The target is a ferritin-like domain-containing protein from Pectinatus.

Target sequence: MSEIFQVSDLLNSMVRLEKTGYDFYTKMAAESADTKISSFFNFLANEEKKHEKIYINLSNEYKNGLSIDETLDDDYKSYLNVLIKQNFAFDNLKRPTLKEALKFSISLEKDTLLYVNEIQIIFKNEKADVFSRIKQEEESHLKMLSEYSQKNL

Starting binder: MTRREKLLKLLREQKEKAPEEEKKVFDEFIKLAEENRSKAAIKLIIRQVLRAAIILPDGGEEFLEKLRNL

Predicted complex (target, then binder):
Amino acid sequence: MSEIFQVSDLLNSMVRLEKTGYDFYTKMAAESADTKISSFFNFLANEEKKHEKIYINLSNEYKNGLSIDETLDDDYKSYLNVLIKQNFAFDNLKRPTLKEALKFSISLEKDTLLYVNEIQIIFKNEKADVFSRIKQEEESHLKMLSEYSQKNL
Amino acid sequence: MTRREKLLKLLREQKEKAPEEEKKVFDEFIKLAEENRSKAAIKLIIRQVLRAAIILPDGGEEFLEKLRNL
């Protein structure tokens, strides 16, 4: 019996990833005594919350929507399975250094871009303006994190 | 050994050392690596493990180095 991949599975994964980002950035902001660092992470947290809301709305709109083709290549199905099932709780985690927090953040933002790219392929021209805007914002976050890391570490 | 087999061995070894509250995280990664064989999937899992390892309390630099060398 082959696994059934629904577009809502990918959208729900994205909701969880954005929630993980929000929780992480909020925690980093709260733990930082430096107001510049705290403001930077609060900005990222607010951005993740905005995106989370968008993906929740899309997931609800498409909960009985598009299925992903079952004839897909086994290697691609394996890749999508890892994307869809990604959701790791980080309770009771160590307090990272700024360097560690930035590395975590960059990795997280790279994964959100992977999701958006796969979503765009599936949705084609539907909701194109929404996904293009989110993608641009995620690319900007990654650039900001990279530049901040280079200048301050 | 394949990269997948090396990853599974490393995850299982680290799980045995980990506190009980962390074992769930390793079980999730082990299950992903057991269920997904493709090179692209394994590469993505390794990246996800590296990200999680940054903030896990056991903070093993030996584990991180082994992951980087996969």
């Amino acid at each position: 019996m082959s696994e059934i991949f629904q577009v809502s599975d990918l959208l729900n994964s994205m909701v969880r990833l954005e929630k993980t980002g929000y929780d992480f950035y909020t925690k980093m902001a709260a733990e930082s005594a430096d107001t510049k660092i705290s403001s930077f992470f609060n900005f990222l947290a607010n951005e993740e919350k905005k995106h989370e809301k968008i993906y929740i709305n899309l997931s609800n709109e498409y909960k009985n929507g598009l299925s992903i083709d079952e004839t897909l290549d086994d290697d691609y199905k394996s890749y999508l399975n890892v994307l869809i099932k990604q959701n790791f709780a980080f309770d009771n985690l160590k307090r990272p250094t700024l360097k560690e927090a930035l590395k975590f953040s960059i990795s997280l933002e790279k994964d959100t871009l992977l999701y958006v790219n796969e979503i765009q392929i599936i949705f084609k021209n539907e909701k194109a303006d929404v996904f293009s805007r989110i993608k641009q914002e995620e690319e900007s976050h990654l650039k900001m994190l990279s530049e901040y890391s280079q200048k301050n570490l | 050994m394949t990269r997948r087999e090396k990853l599974l061995k490393l995850l299982r070894e680290q799980k045995e050392k980990a506190p009980e509250e962390e074992k769930k995280v390793f079980d999730e990664f082990i299950k992903l690596a057991e269920e997904n064989r493709s090179k692209a999937a394994i590469k993505l899992i390794i990246r996800q493990v590296l990200r999680a390892a940054i903030i896990l309390p056991d903070g093993g630099e030996e584990f991180l180095e082994k992951l980087r060398n996969l």

Every structure and outcome here comes from computational prediction, and none has been measured in the lab.

## Helix 2 and beyond

Do the binder edits Glu28Lys, Leu32Asp, Ser38Gln and Ala52Val leave binding unchanged? On the target, Glu28 grazes Asn87, Leu32 rests on Lys85, Ser38 hydrogen-bonds to Asp75's backbone, and Ala52 sits against Phe90.

No, predicted binding drops sharply, and the starting design remains the baseline. The candidate has no reliable placement on the target, so contacts cannot show which edit matters.

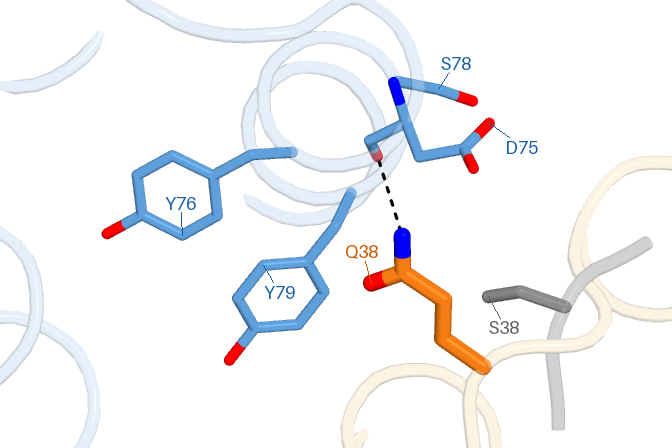
Ser38Gln near the target's Asp75 and Ser78, with the old side chain gray, the new one orange and target residues blue. These views use one predicted model apiece and draw its polar contacts as dashes; the discussion ignores those that don't recur across predictions.

## Arginine or lysine

Do Leu32Glu, Ile45His, Arg51Lys and Ile55Met weaken or strengthen binding? Leu32 touches the target's Lys85, Ile45 its Val82, and Ile55 its Leu93, Lys94 and Phe104. Arg51 lies against target Phe104 and Leu108, hydrogen-bonds to Gln86 and Ser107, and forms a salt bridge with Asp111.

They weaken predicted binding greatly, leaving no dependable pose. Lysine keeps the charge but lacks arginine's branched, hydrogen-bonding tip, one possible cause among several.

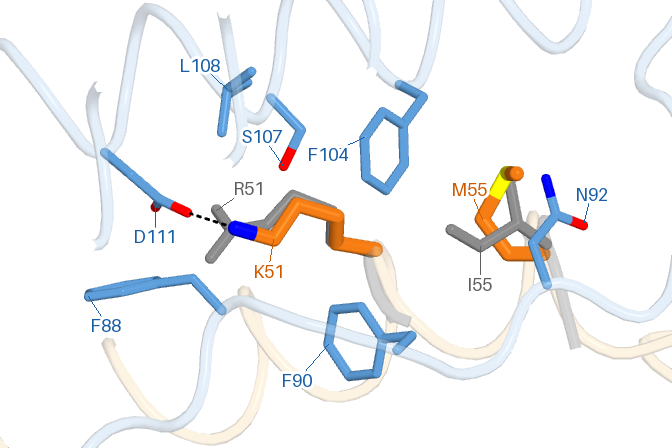
Arg51Lys and Ile55Met near the target's Phe104, Ser107 and Asp111.

## Smaller side chains on helix 3

Does a candidate with Leu10Phe, Leu44Ala, Ile55Val and Gly59Asp lose affinity? Leu44 nestles against the target's Tyr79, Val82 and Leu83, and Ile55 against Leu93 and Phe104. Leu10 and Gly59 make no lasting contact.

Yes, predicted affinity falls. Val55 keeps isoleucine's contacts and positions 10 and 59 stay clear, but Ala44 reaches only the target's Tyr79. Uncovering the rest of that hydrophobic patch is the likeliest cost.

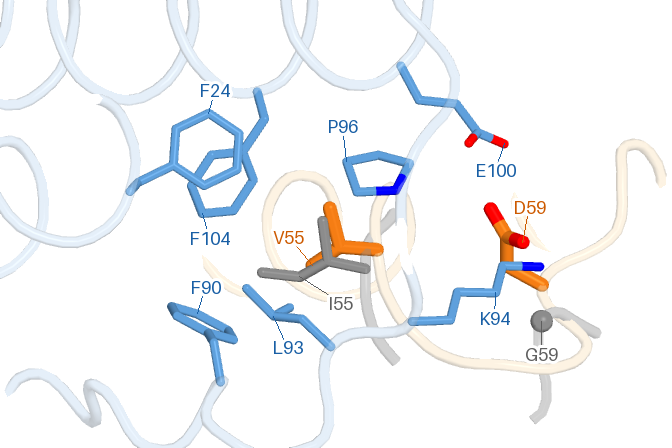
Ile55Val and Gly59Asp near the target's Leu93, Lys94 and Phe104.

## Around the end of helix 3

Are Phe29Met, Glu35Arg, Ile54Leu and Leu56Glu likely to make the binder stickier? Ile54 leans on the target's Glu100, Lys103 and Phe104. Glu35 and Leu56 only brush target Lys85 and Lys94 respectively, and Phe29 has no steady partner.

No, it is likely much less sticky. The binding position becomes uncertain, and the modest contacts involved don't explain why.

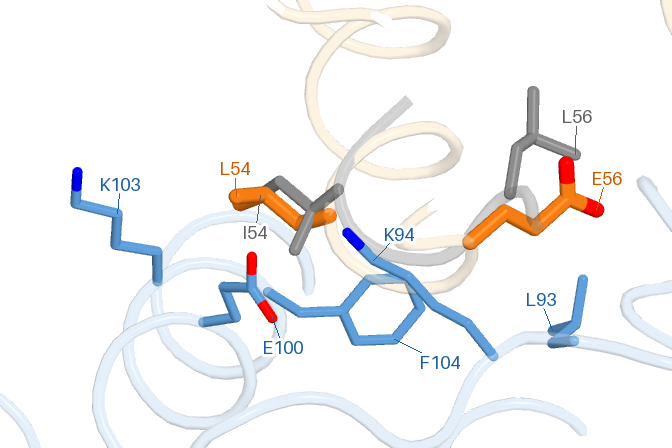
Ile54Leu and Leu56Glu, overlaid on the earlier pose, near the target's Lys94 and Phe104.

## Methionine and the loops

Do Ser38Gly, Ile55Met, Pro57Thr and Leu64Lys leave binding unchanged? Ser38 bonds to the backbone of target Asp75, while Ile55 packs against Leu93 and Phe104 and shares a backbone hydrogen bond with Lys94. Pro57 skims target Asn92 and Lys94, and Leu64 has no steady contact.

No, predicted binding goes up, and these edits join the baseline. Met55 meets the target's Phe24, Asp91, Pro96 and Phe104, while Gly38 and Thr57 make only glancing contact and Lys64 nothing steady. A longer, flexible side chain plausibly suits this largely hydrophobic pocket. Still, Ile55Met also appeared in an earlier losing candidate, so it guarantees nothing alone.

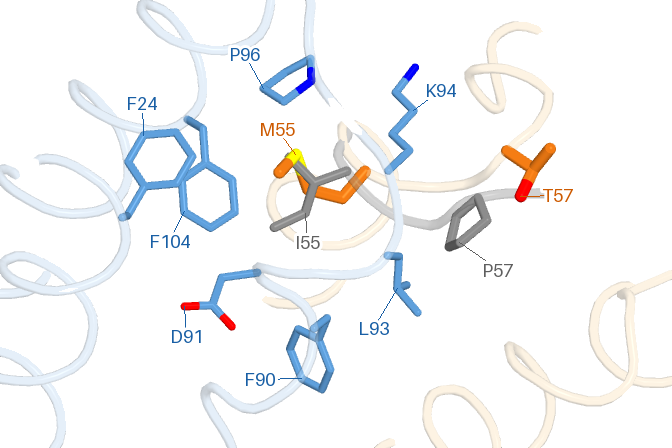
Ile55Met and Pro57Thr near the target's Phe24, Asp91, Pro96 and Phe104.

## Alanines on helix 3

Do Leu32Gln, Ala40Met, Ala41Leu and Met55Ile weaken or strengthen binding? Ala40 sits against the target's Tyr79 and Ala41 against Ser78. Leu32 now just grazes target Lys85, and Met55 occupies the Phe104 pocket.

They weaken modelled binding severely, and no credible pose emerges. Isoleucine at 55 allowed docking before, so suspicion falls more on bulky replacements crowding the close-fitting alanine sites.

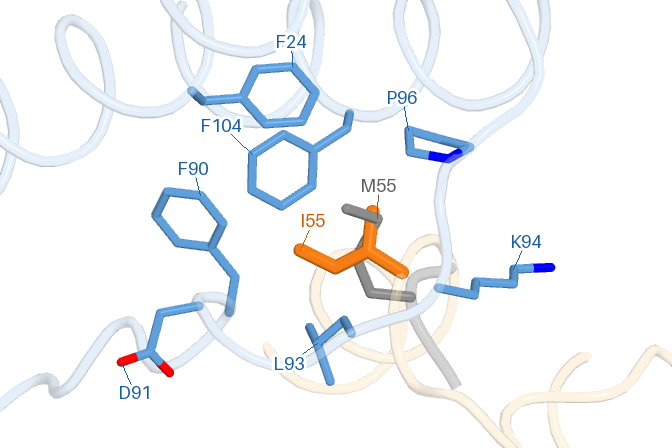
Met55Ile near the target's Phe24, Pro96 and Phe104.

## Two glutamates and two hydrophobics

Does a candidate with Glu21Gln, Glu22Gln, Phe29Leu and Ile45Met lose affinity? In this baseline, Phe29 packs against the target's Phe90, Ile45 against Val82, and Glu22 brushes Leu93. Glu21 has no steady partner.

Yes, the predicted loss is large, with no trustworthy complex. Giving up aromatic packing or reshaping the Val82 contact could contribute, but neither is isolated.

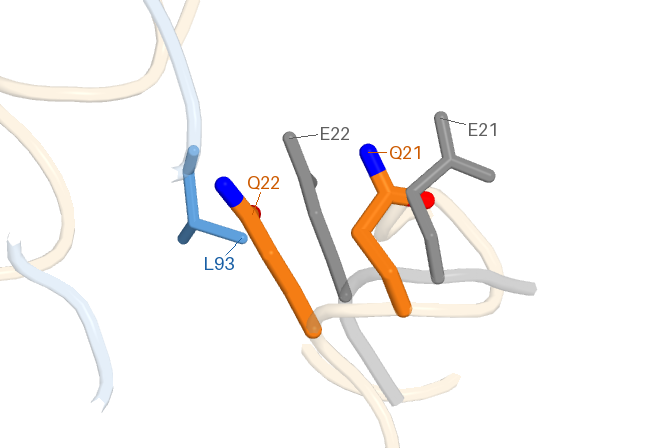
Glu21Gln and Glu22Gln, overlaid on the earlier pose, near the target's Leu93.

## Moving charges

Are Phe29Val, Arg37His, Arg47Ser and Ala52Glu likely to make the binder stickier? Phe29 and Ala52 both touch the target's Phe90, Arg37 skims Ser78, and Arg47 forms a salt bridge with Asp111.

No, it is expected to be far less sticky, and its placement is unresolved. Serine cannot replace the salt bridge, and glutamate probably sits poorly against a nonpolar ring.

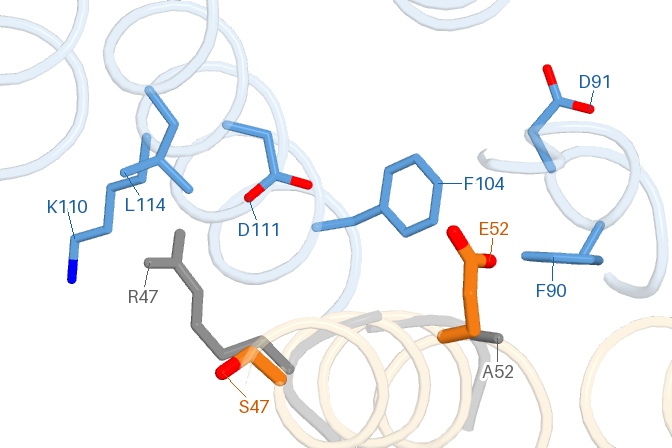
Arg47Ser and Ala52Glu, overlaid on the earlier pose, near the target's Phe90 and Asp111.

## Hydrophobic swaps

Do Glu28Trp, Arg47Ile, Arg51Phe and Leu56Ile leave binding unchanged? Both arginines pair with the target's Asp111, Glu28 rests on Asn87, and Leu56 grazes Leu93 and Lys94.

No, computed binding goes down steeply. Trp28 spreads across target Lys85, Gln86 and Asn87, and Ile56 changes little. Phe51 preserves the packing but none of arginine's polar bonds, Ile47 loses steady contact, and Met55 leaves target Phe24. New hydrogen bonds elsewhere apparently cannot make up for stripping Asp111 of its charged partners.

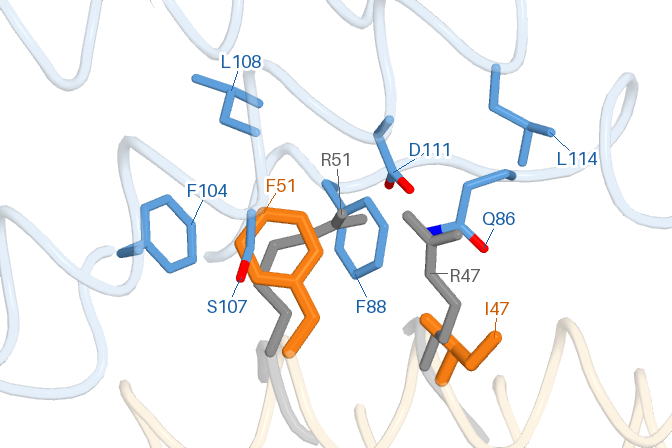
Arg51Phe and Arg47Ile near the target's Phe104, Ser107 and Asp111.

## Rings in new places

Do Glu28His, Leu32Ile, Gln48Phe and Met55Pro weaken or strengthen binding? Glu28, Leu32 and Gln48 lie along the target's Asn87, Lys85 and Gln86 respectively, with Met55 in its pocket.

They weaken predicted binding greatly, and docking becomes unreliable. Proline lacks methionine's reach and may distort the end of helix 3, while phenylalanine may be too bulky at 48.

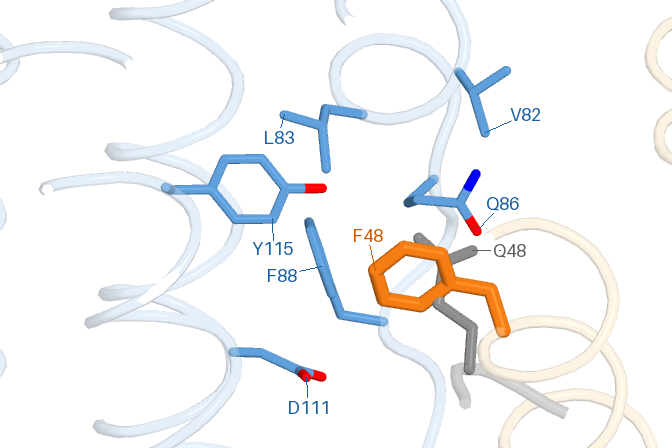
Gln48Phe near the target's Val82, Gln86 and Phe88.

## Relocating an arginine

Does a candidate with Glu28Asp, Phe29Tyr, Gln48Arg and Arg51His lose affinity? Glu28 touches the target's Asn87, Phe29 its Phe90 and Gln48 its Gln86, while Arg51 spans Gln86, Phe104, Ser107, Leu108 and Asp111.

Yes, modelled affinity declines. Asp28 hydrogen-bonds to target Asn87, and Arg48 picks up Phe88 and a salt bridge to Asp111. But His51 holds only Ser107, Tyr29 leaves Phe90, and Met55 loses Asp91. Relocating the charge seems insufficient when so much packing disappears.

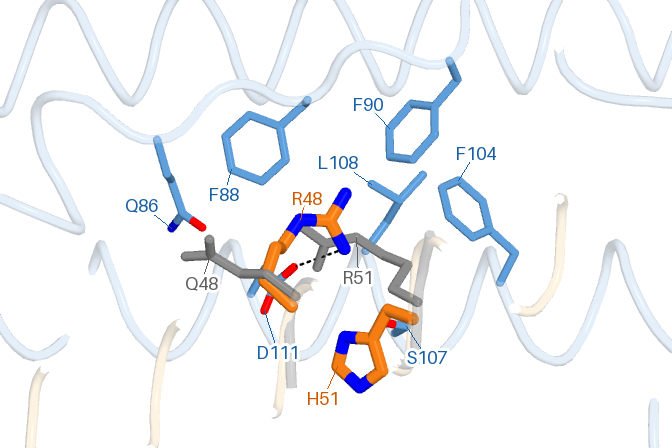
Arg51His and Gln48Arg near the target's Gln86, Ser107 and Asp111.

## Three arginines

Are Arg37Trp, Ile45Val, Arg47Phe and Arg51Leu likely to make the binder stickier? Arg37 brushes the target's Ser78, Ile45 covers Val82, and Arg47 and Arg51 share Asp111.

No, it is likely far less sticky, with no convincing pose. Once again, nonpolar replacements offer Asp111's negative charge nothing to pair with, a plausible cause.

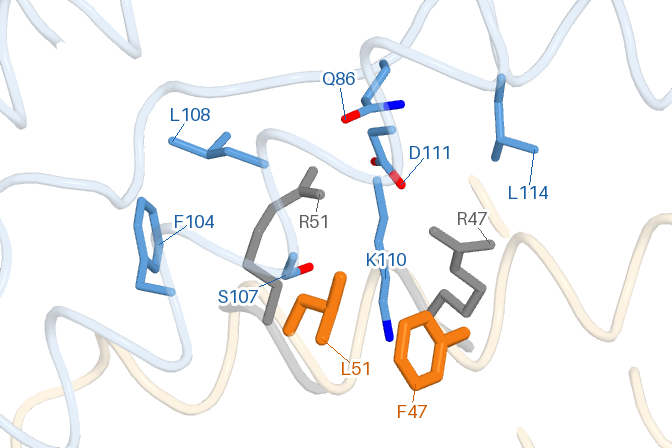
Arg51Leu and Arg47Phe, overlaid on the earlier pose, near the target's Asp111 and Leu114.

## Along the face of helix 3

Do Ala41Ser, Leu44Ala, Gln48Phe and Met55Val leave binding unchanged? In order, the old residues meet the target's Ser78, the Tyr79 patch, Gln86 and the Phe104 pocket.

No, predicted binding plunges, and the model cannot settle on a placement. Shortening positions 44 and 55 probably sacrifices hydrophobic packing at both ends of the helix.

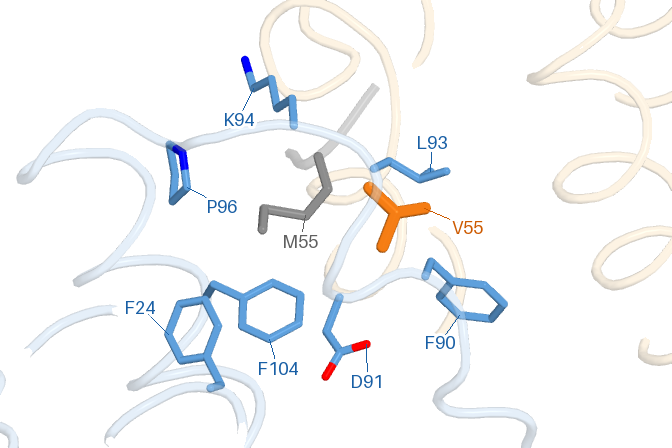
Met55Val, overlaid on the earlier pose, near the target's Phe24, Pro96 and Phe104.

## Methionine at 44, leucine at 47

Do Glu28Arg, Leu44Met, Arg47Leu and Leu56Trp weaken or strengthen binding? Glu28 touches the target's Asn87, Leu44 covers Tyr79, Val82 and Leu83, Arg47 pairs with Asp111, and Leu56 skims Leu93 and Lys94.

They weaken computed binding considerably. Met44 keeps its patch and adds target Leu114, Arg28 stays on Asn87, and Trp56 only grazes Lys94. Leu47 makes no lasting contact, and Arg51 loses its hydrogen bond to target Ser107. These polar losses seem to outweigh the gains elsewhere.

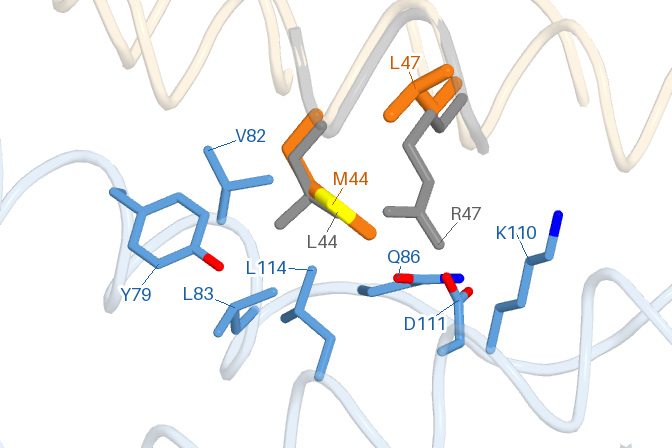
Leu44Met and Arg47Leu near the target's Tyr79, Asp111 and Leu114.

## A charge reversal

Does a candidate with Glu28Asp, Asn36Val, Arg47Glu and Ile54Leu lose affinity? Glu28 touches the target's Asn87 and Arg47 pairs with Asp111. Asn36 hydrogen-bonds to target Asn81 beside Ser78 and Val82, while Ile54 contacts Lys94, Glu100, Lys103 and Phe104.

Yes, predicted affinity falls a long way. Asp28 gains a hydrogen bond to target Asn87, but Val36 retains only Val82, and Leu54 only Lys103 and Phe104. Glu47 has no steady contact and may be repelled by Asp111.

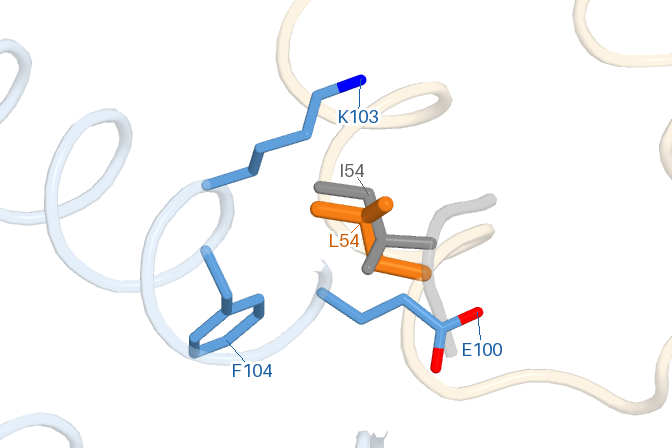
Ile54Leu near the target's Glu100, Lys103 and Phe104.

## Two lysines

Are Leu32Lys, Ala52Leu, Ile54Lys and Leu56Ile likely to make the binder stickier? Leu32 brushes the target's Lys85, Ala52 meets Phe90, Ile54 lies against Glu100, Lys103 and Phe104, and Leu56 grazes Leu93 and Lys94.

No, it is predicted to be much less sticky, without a reliable pose. Both new lysines would sit near target lysines, inviting repulsion, and Leu52 may crowd Phe90.

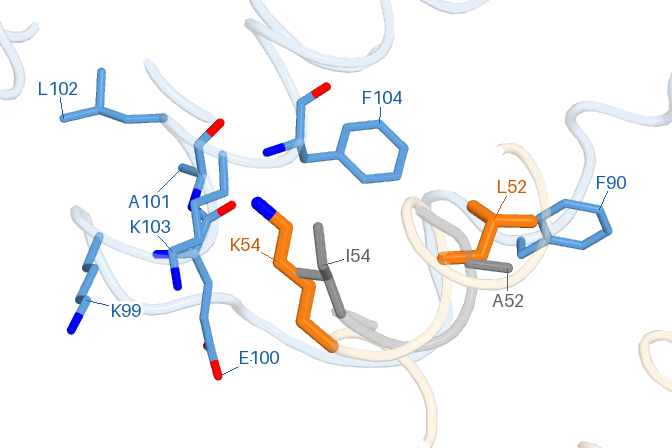
Ile54Lys and Ala52Leu, overlaid on the earlier pose, near the target's Phe90 and Lys103.

## Isoleucine at 48

Do Ala18Ser, Pro19Ser, Gln48Ile and Leu50Met leave binding unchanged? Gln48 rests on the target's Gln86, and the others have no steady target contact.

No, predicted binding goes up, and these edits enter the baseline. Ile48 keeps target Gln86 and adds Phe90, while the other new residues stay off the interface. Arg47 gains a hydrogen bond to the backbone of target Lys110, and Met55 adds Leu93. A compact hydrophobic side chain plausibly suits Phe90, though no candidate tests Ile48 alone.

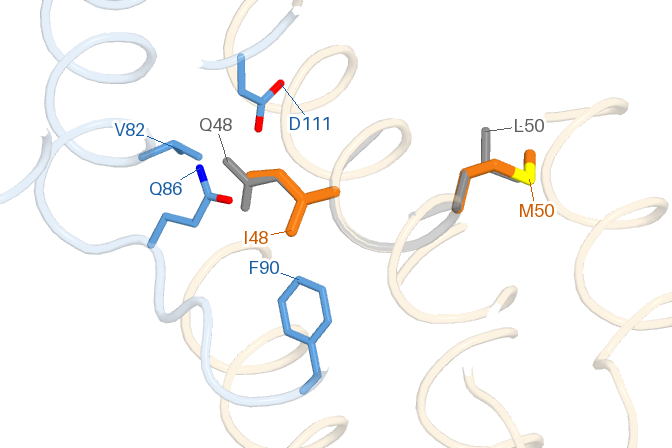
Gln48Ile and Leu50Met near the target's Gln86 and Phe90.

## What the target wants

The best design carries Ala18Ser, Pro19Ser, Ser38Gly, Gln48Ile, Leu50Met, Ile55Met, Pro57Thr and Leu64Lys. Its modelled interface is confident, and its predicted binding is far better than the start's.

Final sequence: MTRREKLLKLLREQKEKSSEEEKKVFDEFIKLAEENRGKAAIKLIIRIVMRAAIMLTDGGEEFKEKLRNL

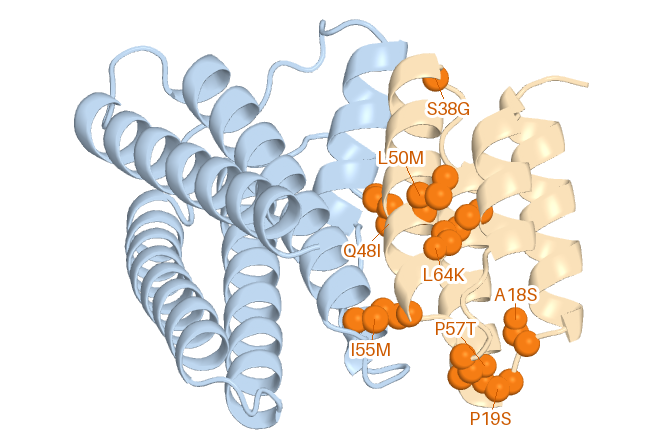
The final complex, with the target pale blue, the binder pale orange and side chains changed from the start as orange spheres.

Edits always came in groups, so single-position lessons are inferences. The predictions favor an interface carried by binder helix 3, with arginines at 47 and 51 facing the target's Asp111. Every candidate replacing either fared worse.

Around them, the models favor well-fitted hydrophobic side chains: Leu44 on the target's Tyr79, Val82 and Leu83, Ile45 on Val82, Ile48 and helix 2's Phe29 on Phe90, Ile54 on Phe104, and Met55 between Leu93, Pro96 and Phe104. They also favor small alanines at binder positions 40, 41 and 52, and Asn36 for its hydrogen bond to target Asn81.

The predictions argue against enlarging those alanines, shortening 44 or 55, placing phenylalanine at 48, adding like charges beside the target's own, or trading the arginines' salt bridges for more hydrophobic surface.